The target was a head-tail adaptor protein from Clostridiaceae: MKGNEYYKKYIEKLINANPTDITIKRQVKTDDGYGGETVTTTSHSIKGHLYSKKTVRELLDISGQRTAFAAVAAEKLLCLPTEDIEEGDTFTVENRKYKVSLVKNYLDICQQIELTVIKT

The starting design was a 72-residue minibinder: MRRRFRFADEERLERAERLLKAMLDAYKEFRKDPTKKTQIIVELFIELMRELEKMSEEDAEEFMDEDADLEE

Modelled complex:
Amino acid sequence: MKGNEYYKKYIEKLINANPTDITIKRQVKTDDGYGGETVTTTSHSIKGHLYSKKTVRELLDISGQRTAFAAVAAEKLLCLPTEDIEEGDTFTVENRKYKVSLVKNYLDICQQIELTVIKT
Amino acid sequence: MRRRFRFADEERLERAERLLKAMLDAYKEFRKDPTKKTQIIVELFIELMRELEKMSEEDAEEFMDEDADLEE
């Protein structure tokens, strides 16, 4: 077999070489039947590759002229498309709490997850 | 690459081929030491996925089928 299965195997090998086991916490709001709502937190485990992507951005003054360069780090998670992860989910790794800000599925081959670090 | 069928966007095809080749070159180092090149491979893979996503479904499938034979 060829095609997307080889690409999925590449992703699986990348993840399994440097894996992060993640316990997802998800808030579910349910109507309580009395005009309020009940909030429950569910949890489940997923696996992925947690990494930080650094980019260089030009810093511009009020007139639009370049004044400096800054390195901007973005936290990301790479996982297989079958992993259950949604925007708004949270998890903690090595005492850093993350919130999922975007989930992008690429051709059902992989998911790239944009993360925001939340101060604990 | 022995096979060439009609791709709608030849510039995108060339970019995808360059990304794949760069990714596979980095993967050779990763095979020797999986602590090396992981981030660059991931970034190249994602950029490749972005190019394939902008192709038609037919073109993307054909690209992925052809390039699976180049992994060895």

The site combined a target helix bearing Y7, Y10, I11 and L14 with neighbouring strands and a loop bearing Y51, L78, K104, Y106, L107 and I109. The binder's second helix spanned both regions, while its first lay against target Y10, L14 and A17, and its third met the target's N-terminal end. All structures and binding outcomes here were computed, and none was measured.

## Trial 1: position 45

Swapping F to M at position 45 was predicted to be tolerated, with about the same outcome as the start. Methionine kept the ring's contacts with target Y7, Y10 and I11, although both it and binder M64 lost touch with target I109. A flexible hydrophobic chain could apparently do most of the ring's job. The starting design remained the running best.

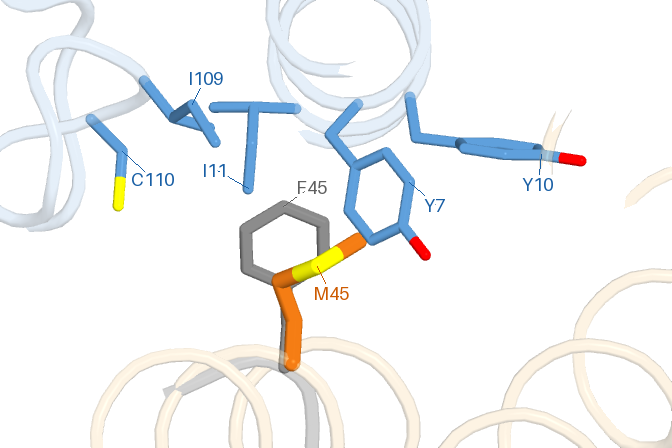
F to M at position 45 beside target Y7, Y10, I11 and I109, with the old side chain gray, the new one orange and target residues blue. Dashes in these pictures mark polar contacts in a single prediction; the text follows the consensus of the predictions, so the two can differ.

## Trial 2: positions 47 and 64

With E to D at position 47 and M to Q at position 64, predicted affinity fell sharply. Binder E47 had only grazed target K53, and aspartate made no lasting contact. M64 had nestled against target G3, N4, Y7 and I109, whereas glutamine merely brushed G3 and N4. Losing that hydrophobic packing was the likelier cause, though the swaps were not separated. Neither was kept.

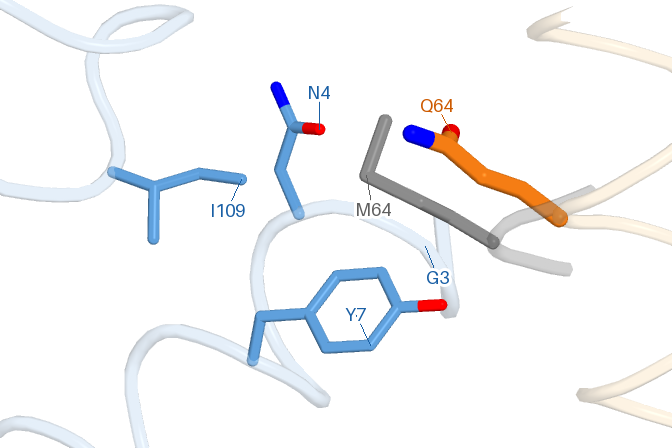
M to Q at position 64, with target G3, N4, Y7 and I109.

## Trial 3: positions 45, 47 and 64

Three swaps, F to K at position 45, E to M at position 47 and M to I at position 64, were together predicted to be severely damaging and were discarded. No reliable bound arrangement emerged. Lysine would bring a charge into the hydrophobic patch of target Y7, Y10, I11 and I109, a plausible cause, but the other swaps could not be judged separately.

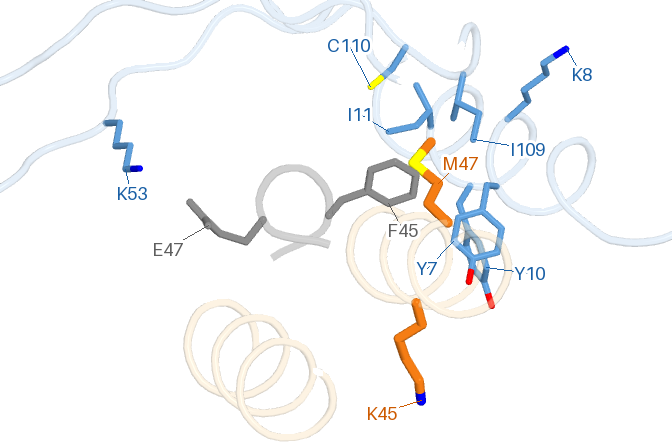
F to K at position 45 and E to M at position 47, laid onto the earlier pose, with target Y7, Y10, I11 and K53.

## Trial 4: position 52

Changing L to N at position 52 produced a large predicted loss, and the running best stood. Leucine, in the second helix, had rested against target L107, and with asparagine the binder could not be placed confidently. A small polar amide probably covered that exposed leucine poorly, and it may also have weakened the helix.

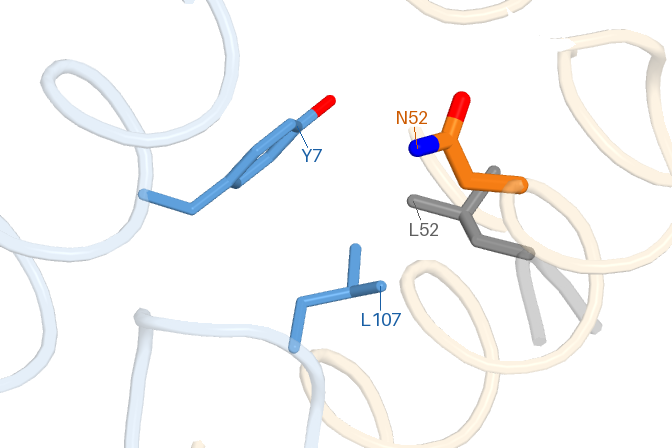
L to N at position 52, with target Y7 and L107.

## Trial 5: positions 52 and 68

The design with L to E at position 52 and A to V at position 68 was predicted to bind far more weakly and was dropped. Its placement was too uncertain to read contacts from. Glutamate beside target L107 fitted the idea that position 52 needed a hydrophobic residue, although valine might also have crowded target Y6, which the binder's loop alanine had touched.

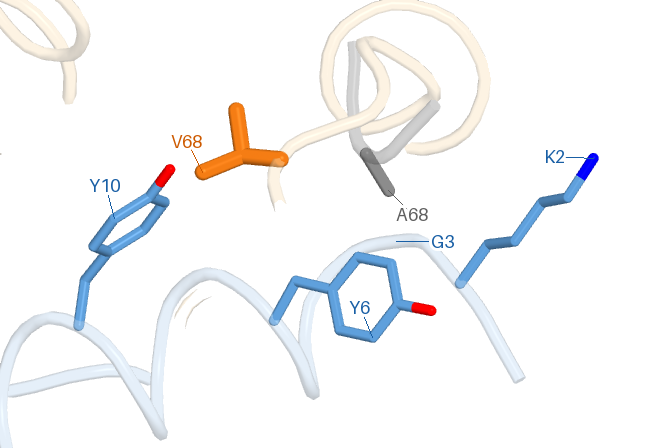
A to V at position 68, laid onto the earlier pose, with target G3, Y6 and Y10.

## Trial 6: positions 49, 50 and 71

After M to K at position 49, R to G at position 50 and E to D at position 71, the modelled interface deteriorated badly, leaving no dependable pose. Binder M49 had lain among target Y7, Y106 and I109, R50 had hydrogen-bonded to Y106, and E71 had touched Y6. A buried charge and a helix-weakening glycine were both plausible culprits. Nothing was carried forward.

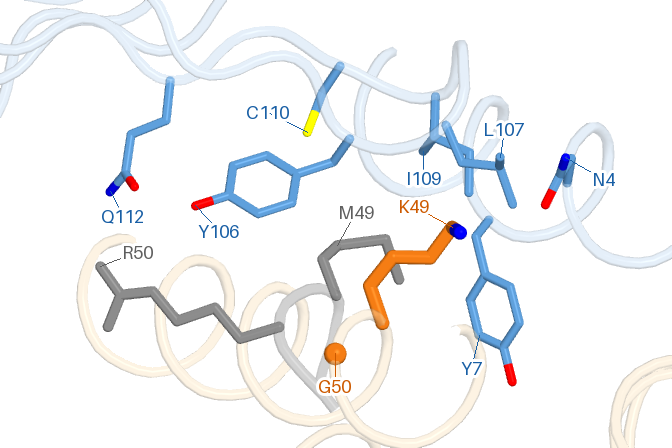
M to K at position 49 and R to G at position 50, with target Y7, Y106 and I109.

## Trial 7: position 53

Replacing E with I at position 53 lowered predicted affinity, so glutamate stayed. Isoleucine gained contact with target L107 but gave up the salt bridge to K104. Farther away, binder M23 lost target Y10, and binder T38 lost its hydrogen bond to target N18. The charge pair seemed to be worth more than extra hydrophobic contact here.

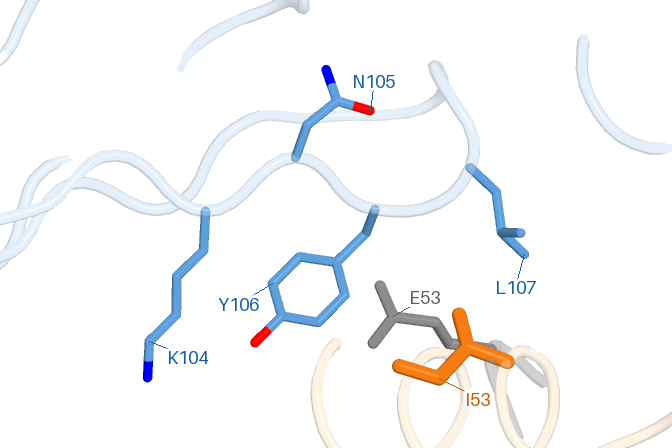
E to I at position 53, with target K104, Y106 and L107.

## Trial 8: positions 39 and 63

Pairing Q to L at position 39 with F to L at position 63 was predicted to be very damaging, and both were rejected. No trustworthy pose resulted. Binder Q39 had hydrogen-bonded to the backbone of target S52, which a leucine side chain cannot do. F63 had scarcely reached target Y7, but might have supported the binder's own fold.

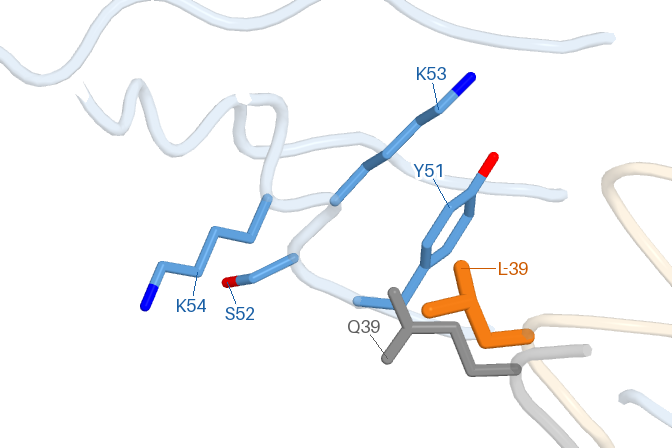
Q to L at position 39, with target Y51, S52 and K53.

## Trial 9: position 64

On its own, M to S at position 64 caused a steep fall in predicted affinity and was not kept. The binder no longer settled convincingly on the target. Serine was probably too small and polar to replace methionine against target G3, N4, Y7 and I109, in line with the earlier glutamine variant.

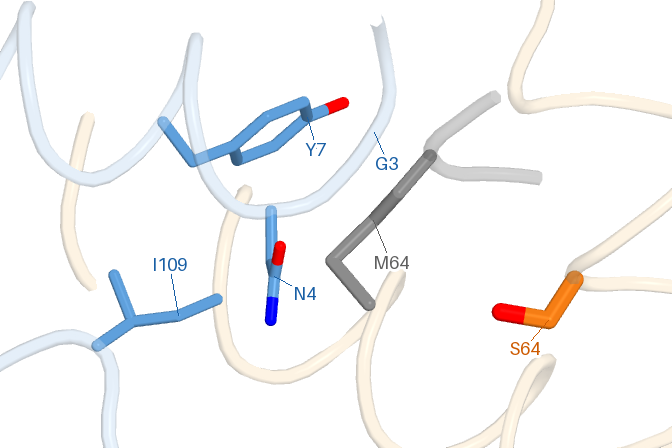
M to S at position 64, laid onto the earlier pose, with target G3, N4, Y7 and I109.

## Trial 10: positions 49, 53 and 65

Combining M to H at position 49, E to Q at position 53 and D to Q at position 65 gave a large predicted loss and no credible pose. The swaps made a hydrophobic contact more polar, removed the charge that paired with target K104, and altered the residue hydrogen-bonded to the backbone of target G3. Any of these could have mattered. The start was still the running best.

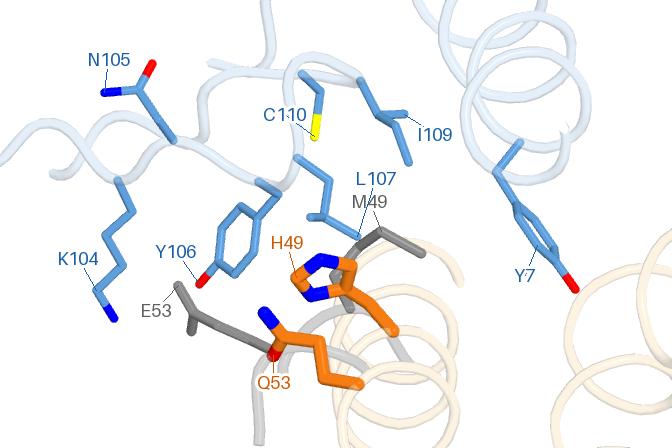
M to H at position 49 and E to Q at position 53, with target Y7, K104, Y106 and I109.

## Trial 11: position 41

The swap of I to V at position 41 was predicted to be advantageous, and this design became the running best. Valine still met target L14, and binder V42 now reached it too, although binder M23 lost target Y10. The shorter side chain may have let the second helix settle closer around L14.

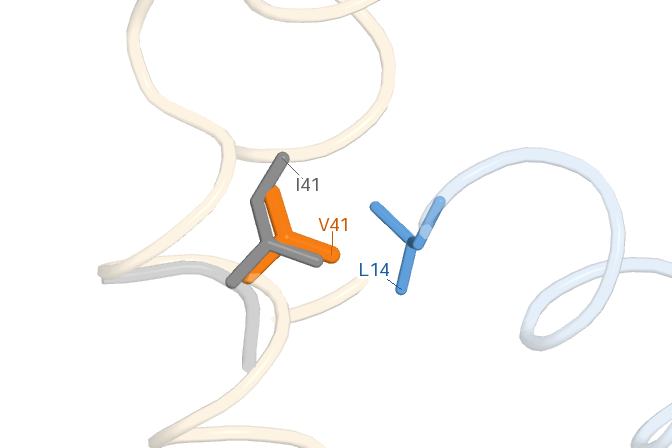
I to V at position 41, with target L14.

## Trial 12: position 20

With L to V at position 20, the modelled interface deteriorated, and leucine was retained. Both residues only skimmed target Y7, so their own contacts did not explain the result. Binder L24 lost its packing against target Y10, hinting that the β-branched valine had disturbed the first helix.

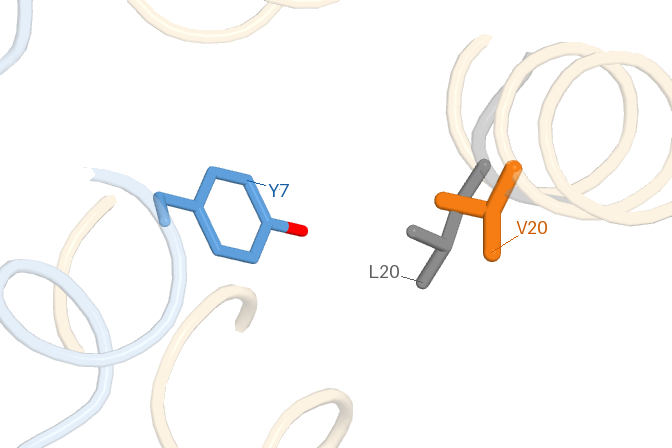
L to V at position 20, with target Y7.

## Trial 13: positions 24, 30 and 64

A variant carrying L to V at position 24, F to Y at position 30 and M to T at position 64 was predicted to bind much more weakly and was set aside. Its pose was unreliable. Binder L24 had touched target Y10, and F30 had covered L14 and A17. Threonine continued the poor showing of polar residues at position 64, but the first-helix swaps could have contributed.

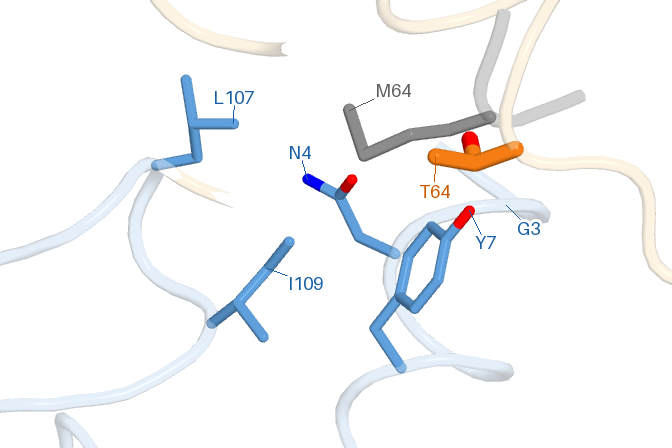
M to T at position 64, with target G3, N4, Y7 and I109.

## Trial 14: positions 43 and 46

Predicted affinity, with E to R at position 43 and I to M at position 46, fell a long way, and neither swap survived. Glutamate had lightly touched target K53, while arginine found no stable partner, perhaps because of charge repulsion. Methionine kept isoleucine's contacts with target Y106 and Q112 and added C110. However, binder Q39 and R50 lost their hydrogen bonds to target S52 and Y106, suggesting that the helix had shifted.

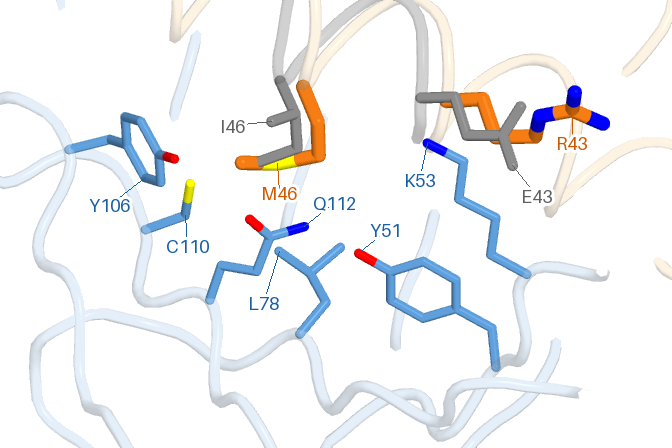
I to M at position 46 and E to R at position 43, with target K53, Y106, C110 and Q112.

## Trial 15: positions 61, 64 and 72

Together, E to Q at position 61, M to I at position 64 and E to N at position 72 brought a predicted gain, and all entered the running best. Neither glutamate had held a lasting contact, but Q61 hydrogen-bonded to target N4, and N72 both hydrogen-bonded to and lay against target Y6. Isoleucine preserved packing with target G3, N4 and Y7, though not I109. No swap could be credited alone, but isoleucine now looked an unlikely main cause of the loss in trial 3.

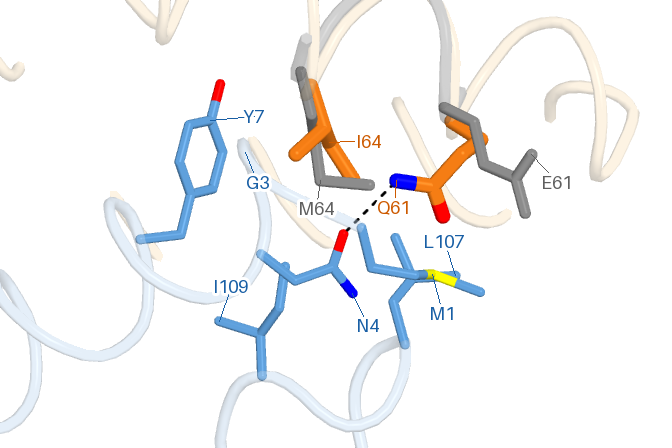
M to I at position 64 and E to Q at position 61, with target G3, N4 and Y7.

## Trial 16: positions 38 and 67

Following T to V at position 38 and D to H at position 67, the modelled interface improved, and both swaps joined the running best. Threonine had touched target L14 and H49 and hydrogen-bonded to N18, whereas valine sat against L14 and A17. Binder H67 formed a backbone hydrogen bond to target Y7, which aspartate had hardly reached.

Elsewhere, binder M23 regained target Y10 and binder Y27 met K13 and L14. Binder F30 left L14, and binder P34 and E71 lost hydrogen bonds to target N18 and Y10. Better hydrophobic packing may have outweighed those losses, though the swaps were not tried separately.

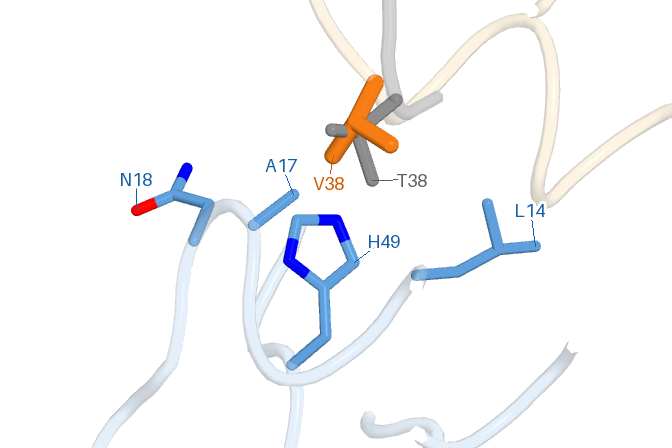
T to V at position 38, with target L14, A17, N18 and H49.

## Trial 17: positions 49 and 72

Introducing M to V at position 49 and N to V at position 72 gave a predicted loss, leaving the running best unchanged. Binder V49 kept target Y106 but no longer reached Y7 or I109. V72 lay against target Y10, which asparagine had by then only brushed, and binder R50 gained a hydrogen bond to target Q112. These additions probably could not repay the lost reach at position 49.

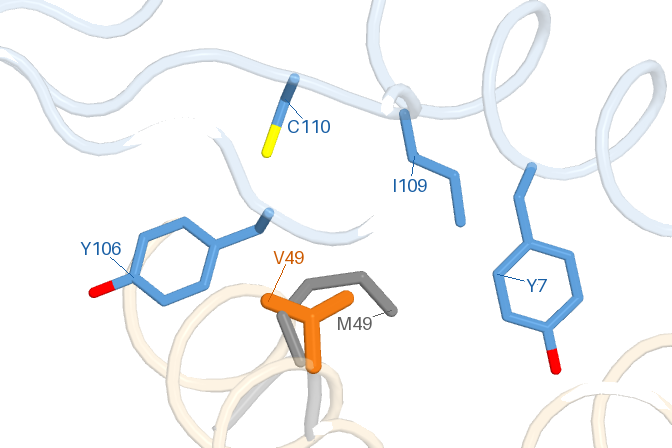
M to V at position 49, with target Y7, Y106 and I109.

## The overall best and what the target wants

The best design came from trial 16 and carried the swaps from trials 11, 15 and 16. It had a confidently modelled interface and was predicted to bind far more tightly than the start: MRRRFRFADEERLERAERLLKAMLDAYKEFRKDPTKKVQIVVELFIELMRELEKMSEEDAQEFIDEHADLEN

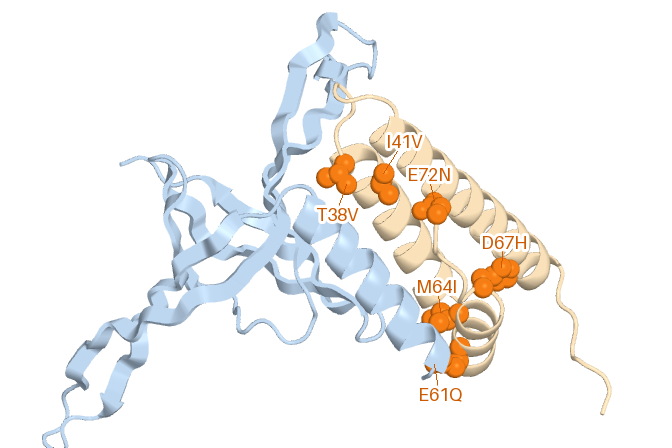
The final complex, with the target pale blue, the binder pale orange and side chains that differ from the start shown as orange spheres.

The predictions favored a hydrophobic face along the binder's second helix. That meant F or M at position 45 against target Y7, Y10 and I11, a long methionine at 49 reaching between Y7 and Y106, and leucine at 52 against L107. Near target L14, compact valines at binder positions 41 and 38 were favored, the latter only as part of a pair. Position 64 in the third helix suited M or I against target G3, N4 and Y7.

Around this core, the predictions favored binder E53 paired with target K104. The best design also held hydrogen bonds from binder Q39, R50, Q61, D65 and H67, though their individual worth was never isolated.

The clearest things to avoid were polar residues at binder positions 52 and 64, trading the salt bridge at 53 for hydrophobic contact, and shortening L20 to valine. Lysine at 45, polar or short residues at 49, and arginine at 43 near target K53 also looked unfavorable, but that evidence came only from combined swaps.